# A nanobody against the methyltransferase RlmH

The starting design is a nanobody that sits across a helix and a strand of its target, the 23S rRNA methyltransferase RlmH from Galactobacillus timonensis.

Target: MIRIISCGRLKEKWMREGIAEYMKRIMPYEKIEMVEVDDEPAPQTNSDAENQQVKKIEGERLLRQIKPQEYVILLDLAGKEMDSIAFSGMLSDLHAHGCSRIDFVIGGSLGVSPDLIHRADYRWKLSVNTFPHTLCRILVLEQIYRAHRILAHEPYHK

Starting design: QVQLQESGGGLVQAGGSLRLSCAASGRTSSILMMGWFRQAPGKEREFVAAVTGLRGRTYYADSVKGRFTISRDNAKNTVFLQMNSLKPEDTAVYYCAGLVIEESSDVTVWRFYWGKGTQVTVSS

This is the structural model for those sequences.
Amino acid sequence: MIRIISCGRLKEKWMREGIAEYMKRIMPYEKIEMVEVDDEPAPQTNSDAENQQVKKIEGERLLRQIKPQEYVILLDLAGKEMDSIAFSGMLSDLHAHGCSRIDFVIGGSLGVSPDLIHRADYRWKLSVNTFPHTLCRILVLEQIYRAHRILAHEPYHK
Amino acid sequence: QVQLQESGGGLVQAGGSLRLSCAASGRTSSILMMGWFRQAPGKEREFVAAVTGLRGRTYYADSVKGRFTISRDNAKNTVFLQMNSLKPEDTAVYYCAGLVIEESSDVTVWRFYWGKGTQVTVSS
Repeated sequence: MIRIISCGRLKEKWMREGIAEYMKRIMPYEKIEMVEVDDEPAPQTNSDAENQQVKKIEGERLLRQIKPQEYVILLDLAGKEMDSIAFSGMLSDLHAHGCSRIDFVIGGSLGVSPDLIHRADYRWKLSVNTFPHTLCRILVLEQIYRAHRILAHEPYHK
Repeated sequence: QVQLQESGGGLVQAGGSLRLSCAASGRTSSILMMGWFRQAPGKEREFVAAVTGLRGRTYYADSVKGRFTISRDNAKNTVFLQMNSLKPEDTAVYYCAGLVIEESSDVTVWRFYWGKGTQVTVSS
């Protein structure tokens, strides 16, 4: 079972439809859920202290959704990159070692808290490029679907 | 919070037709998408057809396109699957599924709910 645990309640209709499409595609291979927690309002000033407080609050909301036995993959620009084949191998290895619950955690627009980094079992750098955190949900879902097609030896990844 | 009940399965000869129904109860206004999946013995569950709640946009697996039609009766919270030109390969347990967005004060959860399934058997 996979969960995508993200900061911010998605409002845009085209993104909601895109997420639903990928959840439908993934469902034949693996149970999947999305969990959205509230984001925190942007600071009135753009100070480092206020930004760190926003990240801390958002991190606490995300952590409340995570149980101790779950495997946590945190999206983090300071993390490690994987190509799609390596990513599929990681998912296969987790399932083979009895990790039945895998959580992908996506922070808010200001990034990830130290508490999230400490909890993470793997810190995943999705790309050297910067994307909106809402679009990252779709990118993660695409990689999960691609990984399942690779593992099933089905034509999709070239 | 959402319950799904299938009906209309059965035994039919190849080339025949069946109409499956799925009635939704509970918090049905939170259903984003309803549809059908199927699982044949020894095979993985596969997507068959779906309809969205907002615009009634429909989606079909390539294996059923042109033979199956999904439709929705919003007044009864019911989705139908009209299955025509049935083949022995269509033999499976057919599951109704709903993608539900469950909002609360703390979180929003996107989750699939499933019916118990209905058997469709196509004899040659």

Residues are numbered sequentially along each chain, not by an antibody scheme. The binder's CDR3 loop pairs with the target's strand at Met34 and Glu36 and reaches its Arg9. The other CDRs and several framework aromatics lie along the target's helical stretch from Lys13 to Pro28.

All structures and binding changes here come from a predictive model, not from measurement. Each mutant is compared with the parent sequence, meaning the best design so far.

## L54W, I101W, W110F and F112V

The binder's Leu54 touches the target's Lys13, Ile101 its Arg16, and Phe112 its Met23 and Met27. Binder Trp110 lies among target Arg16, Ile19, Met23 and Met34 and hydrogen-bonds to Glu36. With all four swapped, the mutant is predicted to perform far worse than the parent sequence, which stays.

Trp54 adds contact with target Glu17, and Trp101 keeps Arg16. However, Phe110 loses Arg16 and the Glu36 bond, and Val112 loses Met23. These losses plausibly matter, though no single swap can be blamed.

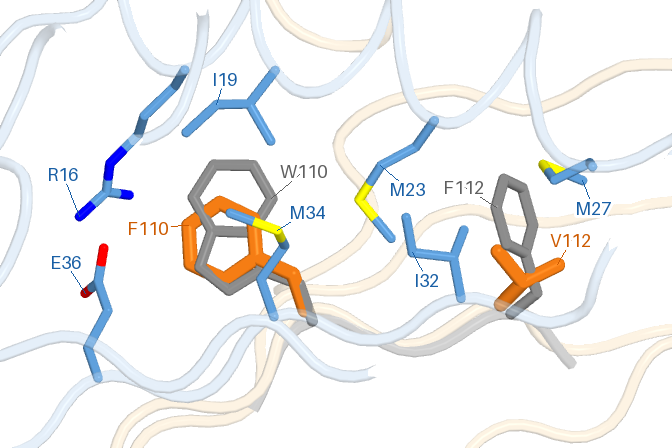
W110F and F112V near target Arg16, Met23, Met27 and Glu36, with old side chains gray, new ones orange and target residues blue. These views use one predicted model apiece and draw its polar contacts as dashes; the text counts only contacts that most of the models share.

## S104Y

The binder's Ser104 hydrogen-bonds through its backbone to target Arg9. S104Y produces essentially unaltered predicted binding and is not kept. Tyrosine makes the same bond, which needs no particular side chain.

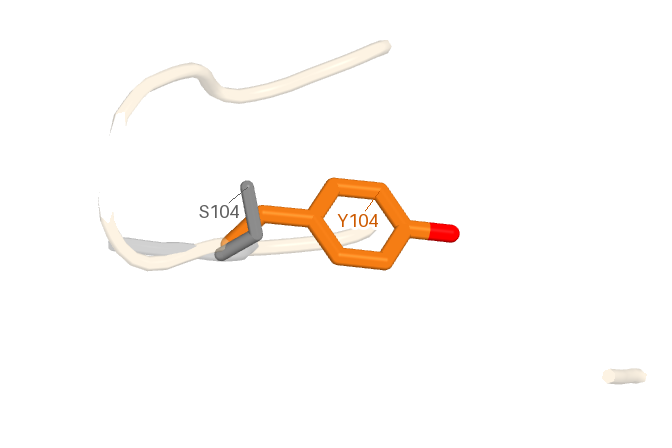
S104Y, with no target residue near enough to be drawn.

## L99M

Leu99, in the binder's CDR3, rests against target Ala20 and Met23. The computed outcome of L99M is a decline in binding, and leucine stays. Methionine touches the same residues, so the contacts offer no explanation; its longer, more flexible chain may fit less well.

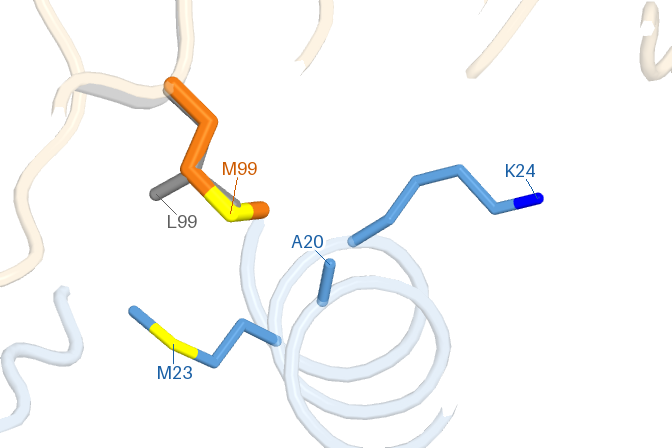
L99M beside target Ala20, Met23 and Lys24.

## R55S

Arg55, in the binder's CDR2, has no lasting contact with the target. Calculations indicate that R55S favors complex formation, and this mutant becomes the parent sequence. Ser55 hydrogen-bonds to target Glu17 through both backbone and side chain. A short hydroxyl group probably meets this carboxylate more easily than a long arginine can.

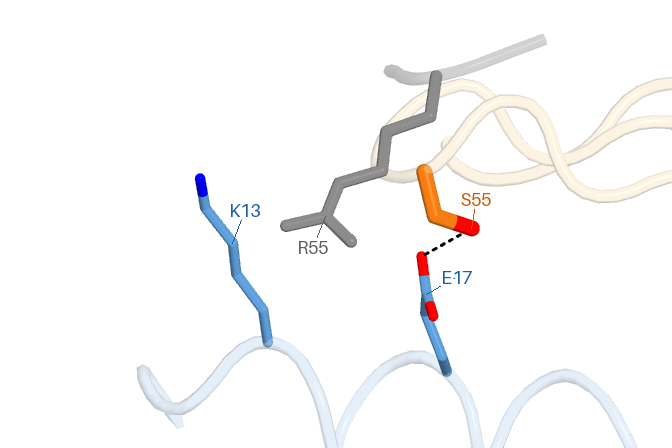
R55S near target Lys13 and Glu17.

## W110R

The binder's Trp110 spans the target's helix and strand, bonding to Glu36. W110R is likely a setback for predicted binding and is dropped. Arginine forms a salt bridge with Glu36 but gives up target Arg16 and Ile19, while binder Leu32 and Leu54 also lose helix contacts. A charge pair apparently cannot replace the broad ring.

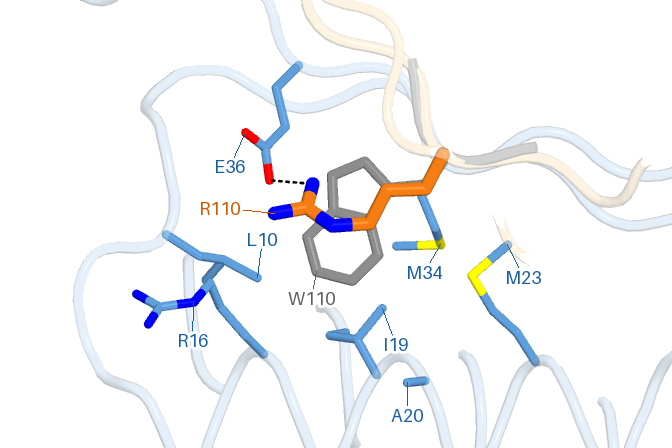
W110R among target Arg16, Ile19, Met23, Met34 and Glu36.

## L54W and F112W

The binder's Leu54 now touches target Lys13 and Glu17, while its Phe112 covers Met23 and Met27. When both become tryptophan, modelled binding is enhanced, and both swaps are carried forward.

Trp54 adds a backbone hydrogen bond to target Glu17, which binder Thr52 now bonds to as well. Trp112 extends to target Lys24. The larger rings may cover the helix better, but their shares are not separated here.

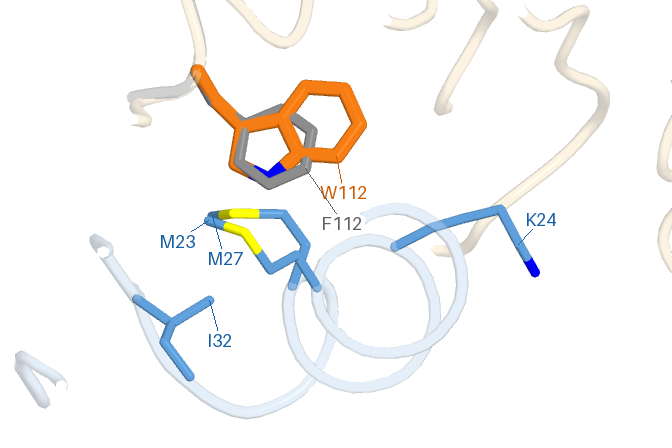
F112W against target Met23, Lys24 and Met27.

## L32I, L99V, V107Y and T108S

On the target's helix, binder Leu32 meets Arg16 and Ala20, and Leu99 meets Ala20 and Met23. Along the strand, binder Val107 only grazes the target, while Thr108 hydrogen-bonds to target Arg9 and pairs with the Glu36 backbone. This four-swap mutant is predicted to perform better than the parent sequence and replaces it.

Ile32 and Val99 keep their predecessors' partners. Tyr107 settles against target Val37 and Gln65, and Ser108 retains the backbone pairing while trading the Arg9 bond for one to Glu36. A closer fit along the strand is a plausible cause, though no swap is isolated.

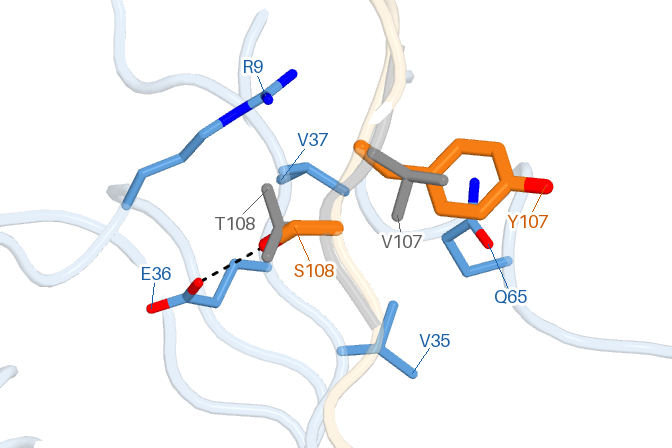
T108S and V107Y near target Arg9, Glu36, Val37 and Gln65.

## W112F

The binder's Trp112 covers target Met23, Lys24 and Met27. Reverting it to phenylalanine yields about the same predicted binding, so tryptophan stays. Phe112 reaches all three residues, and either ring seems adequate. This hints that L54W mattered more in the earlier pair, although the background has since changed.

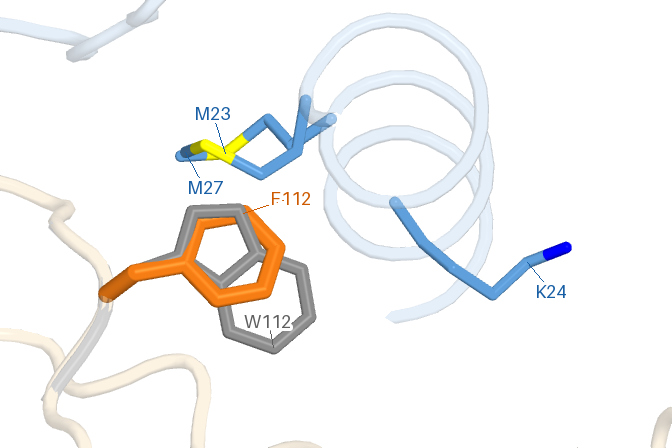
W112F against target Met23, Lys24 and Met27.

## W54V, S108A, V109I and W112I

Binder Trp54 contacts target Lys13, Trp14 and Glu17, and Ser108 bonds to Glu36. Binder Val109 lies against target Glu33 and Val35, and Trp112 against Met23, Lys24 and Met27. Swapping all four brings a computed decline in binding, and none is kept.

Val54 retains only Lys13, Ala108 only the backbone pairing, Ile109 just brushes the strand, and Ile112 loses Lys24. The interface thins at every site, so the cost may be shared.

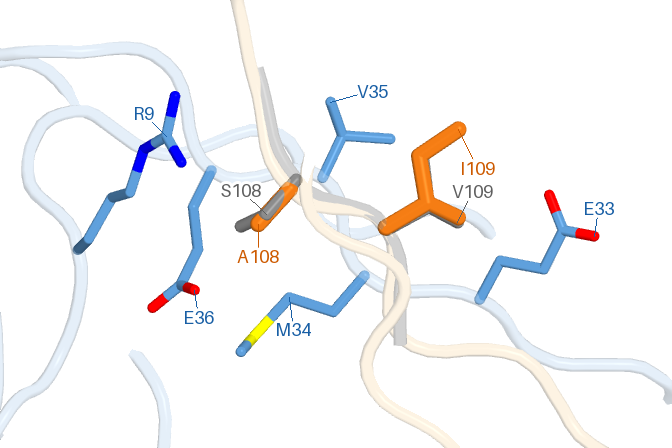
S108A and V109I along target Glu33, Met34, Val35 and Glu36.

## W110Y

In the parent sequence, Trp110 touches target Leu10 as well as Arg16, Ile19, Met23, Met34 and Glu36. Calculations indicate that W110Y is roughly neutral toward complex formation, and it is not adopted. Tyrosine loses Leu10 but keeps the rest, including the Glu36 hydrogen bond. An aromatic ring bearing a donor seems to suffice.

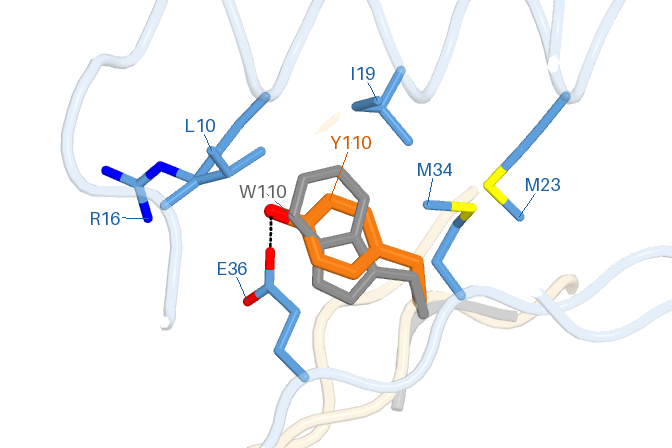
W110Y among target Leu10, Arg16, Ile19, Met23, Met34 and Glu36.

## S55H and W110F

Binder Ser55 hydrogen-bonds to target Glu17, and binder Trp110 to Glu36. Together, S55H and W110F are likely a large setback for predicted binding, and both are discarded.

His55 keeps only the backbone bond to Glu17, and binder Thr52 loses its bond there. Phe110 preserves most of the packing but has no side-chain donor for Glu36. Losing bonds to both glutamates may explain the drop, though neither swap is tested alone.

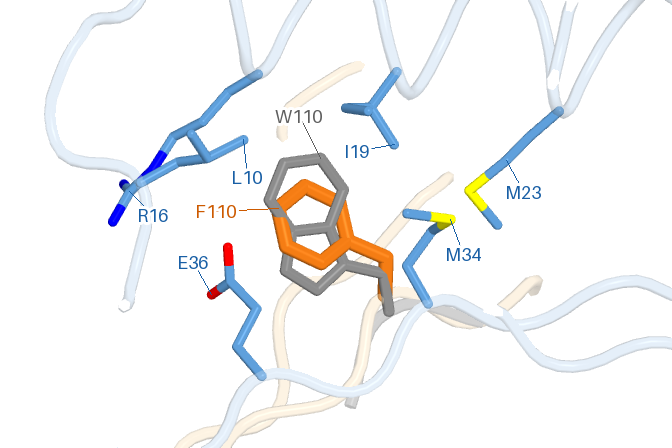
W110F among target Arg16, Ile19, Met23, Met34 and Glu36.

## W110V

The binder's Trp110 stretches from the target's Met23 and Met34 to its Leu10, Arg16, Ile19 and Glu36. Shrinking it to valine impairs modelled binding, so the parent sequence stands. Val110 holds only the two methionines and the Met34 backbone pairing. It is presumably too small to fill the site, and it cannot bond to the Glu36 carboxylate.

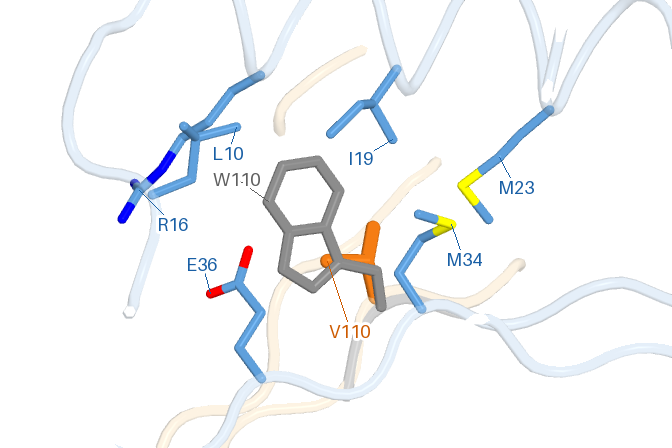
W110V among target Leu10, Arg16, Ile19, Met23, Met34 and Glu36.

## G53K

Gly53, in the binder's CDR2, makes only glancing contact with target Glu17. The G53K mutant is predicted to perform on par with the parent sequence and is set aside. Lys53 gains a backbone hydrogen bond to Glu17 but no salt bridge, and lost helix contacts elsewhere may offset the gain.

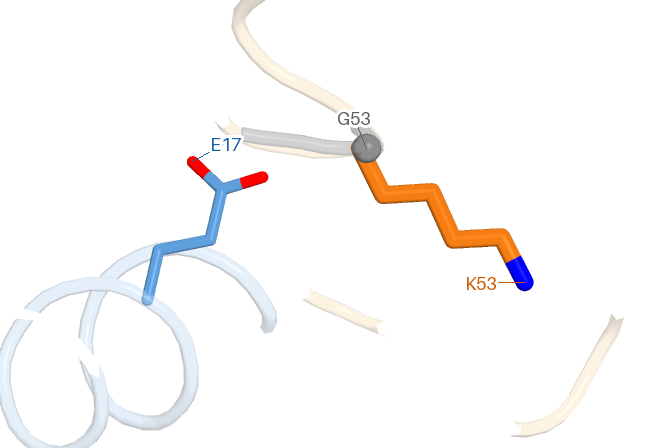
G53K beside target Glu17.

## S105R

The backbone of binder Ser105 hydrogen-bonds to target Arg9. S105R leaves predicted binding much as it was, and serine stays. The bond persists and the new side chain finds no partner, which probably explains the tolerance.

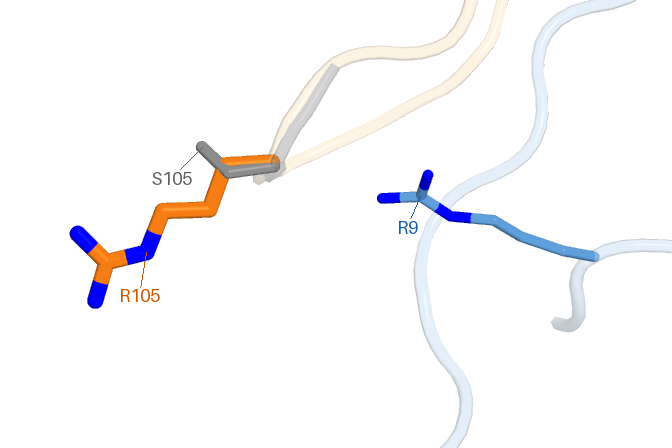
S105R near target Arg9.

## S105T

Binder Ser105, with its backbone bond to target Arg9, is next swapped for threonine. The computed outcome is no appreciable change, and the swap is not kept. The Arg9 bond again survives, and a new one from binder Trp112 to the target's Met23 backbone brings no evident benefit.

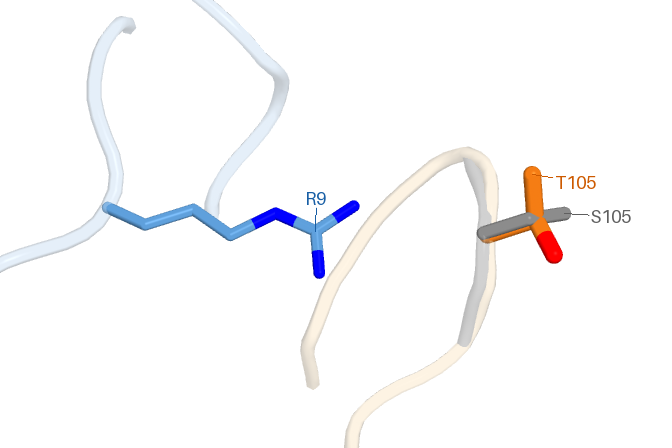
S105T near target Arg9.

## D106Y

The binder's Asp106 skims target Arg9, Val37 and Asp38. Calculations indicate that D106Y is about neutral toward complex formation, so aspartate remains. Tyrosine engages these residues just as loosely, suggesting a peripheral position.

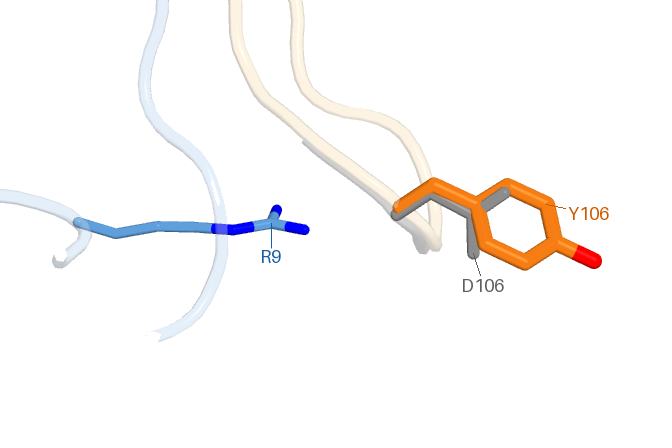
D106Y near target Arg9.

## What the target wants from a binder

The best design carries L32I, L54W, R55S, L99V, V107Y, T108S and F112W. It is predicted to bind far better than the start, with a confidently modelled interface.

Final design: QVQLQESGGGLVQAGGSLRLSCAASGRTSSIIMMGWFRQAPGKEREFVAAVTGWSGRTYYADSVKGRFTISRDNAKNTVFLQMNSLKPEDTAVYYCAGVVIEESSDYSVWRWYWGKGTQVTVSS

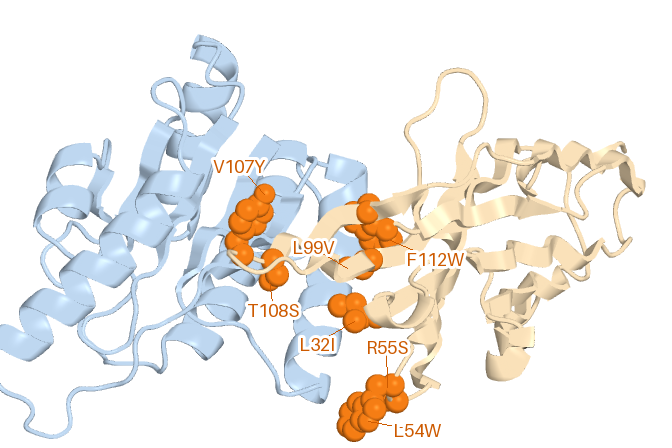
The final complex, with the target pale blue, the binder pale orange and side chains that differ from the start as orange spheres.

The predictions favor a CDR3 that pairs with the target's strand and places an aromatic hydrogen-bond donor, tryptophan or tyrosine, at binder position 110, between target Ile19, Met23, Met34 and Glu36. They also favor serine at binder position 55, bonding to target Glu17, and an aromatic ring at 112, over target Met23 and Met27. Trp54, Val99, Tyr107 and Ser108 belong to the favored binder too, but are supported only in combination with other swaps.

Binder positions 53 and 104 to 106 tolerate the swaps tried without predicted gain. The models argue against arginine or valine at 110, methionine at 99, and combinations that strip side-chain hydrogen bonds from the target's Glu17 and Glu36.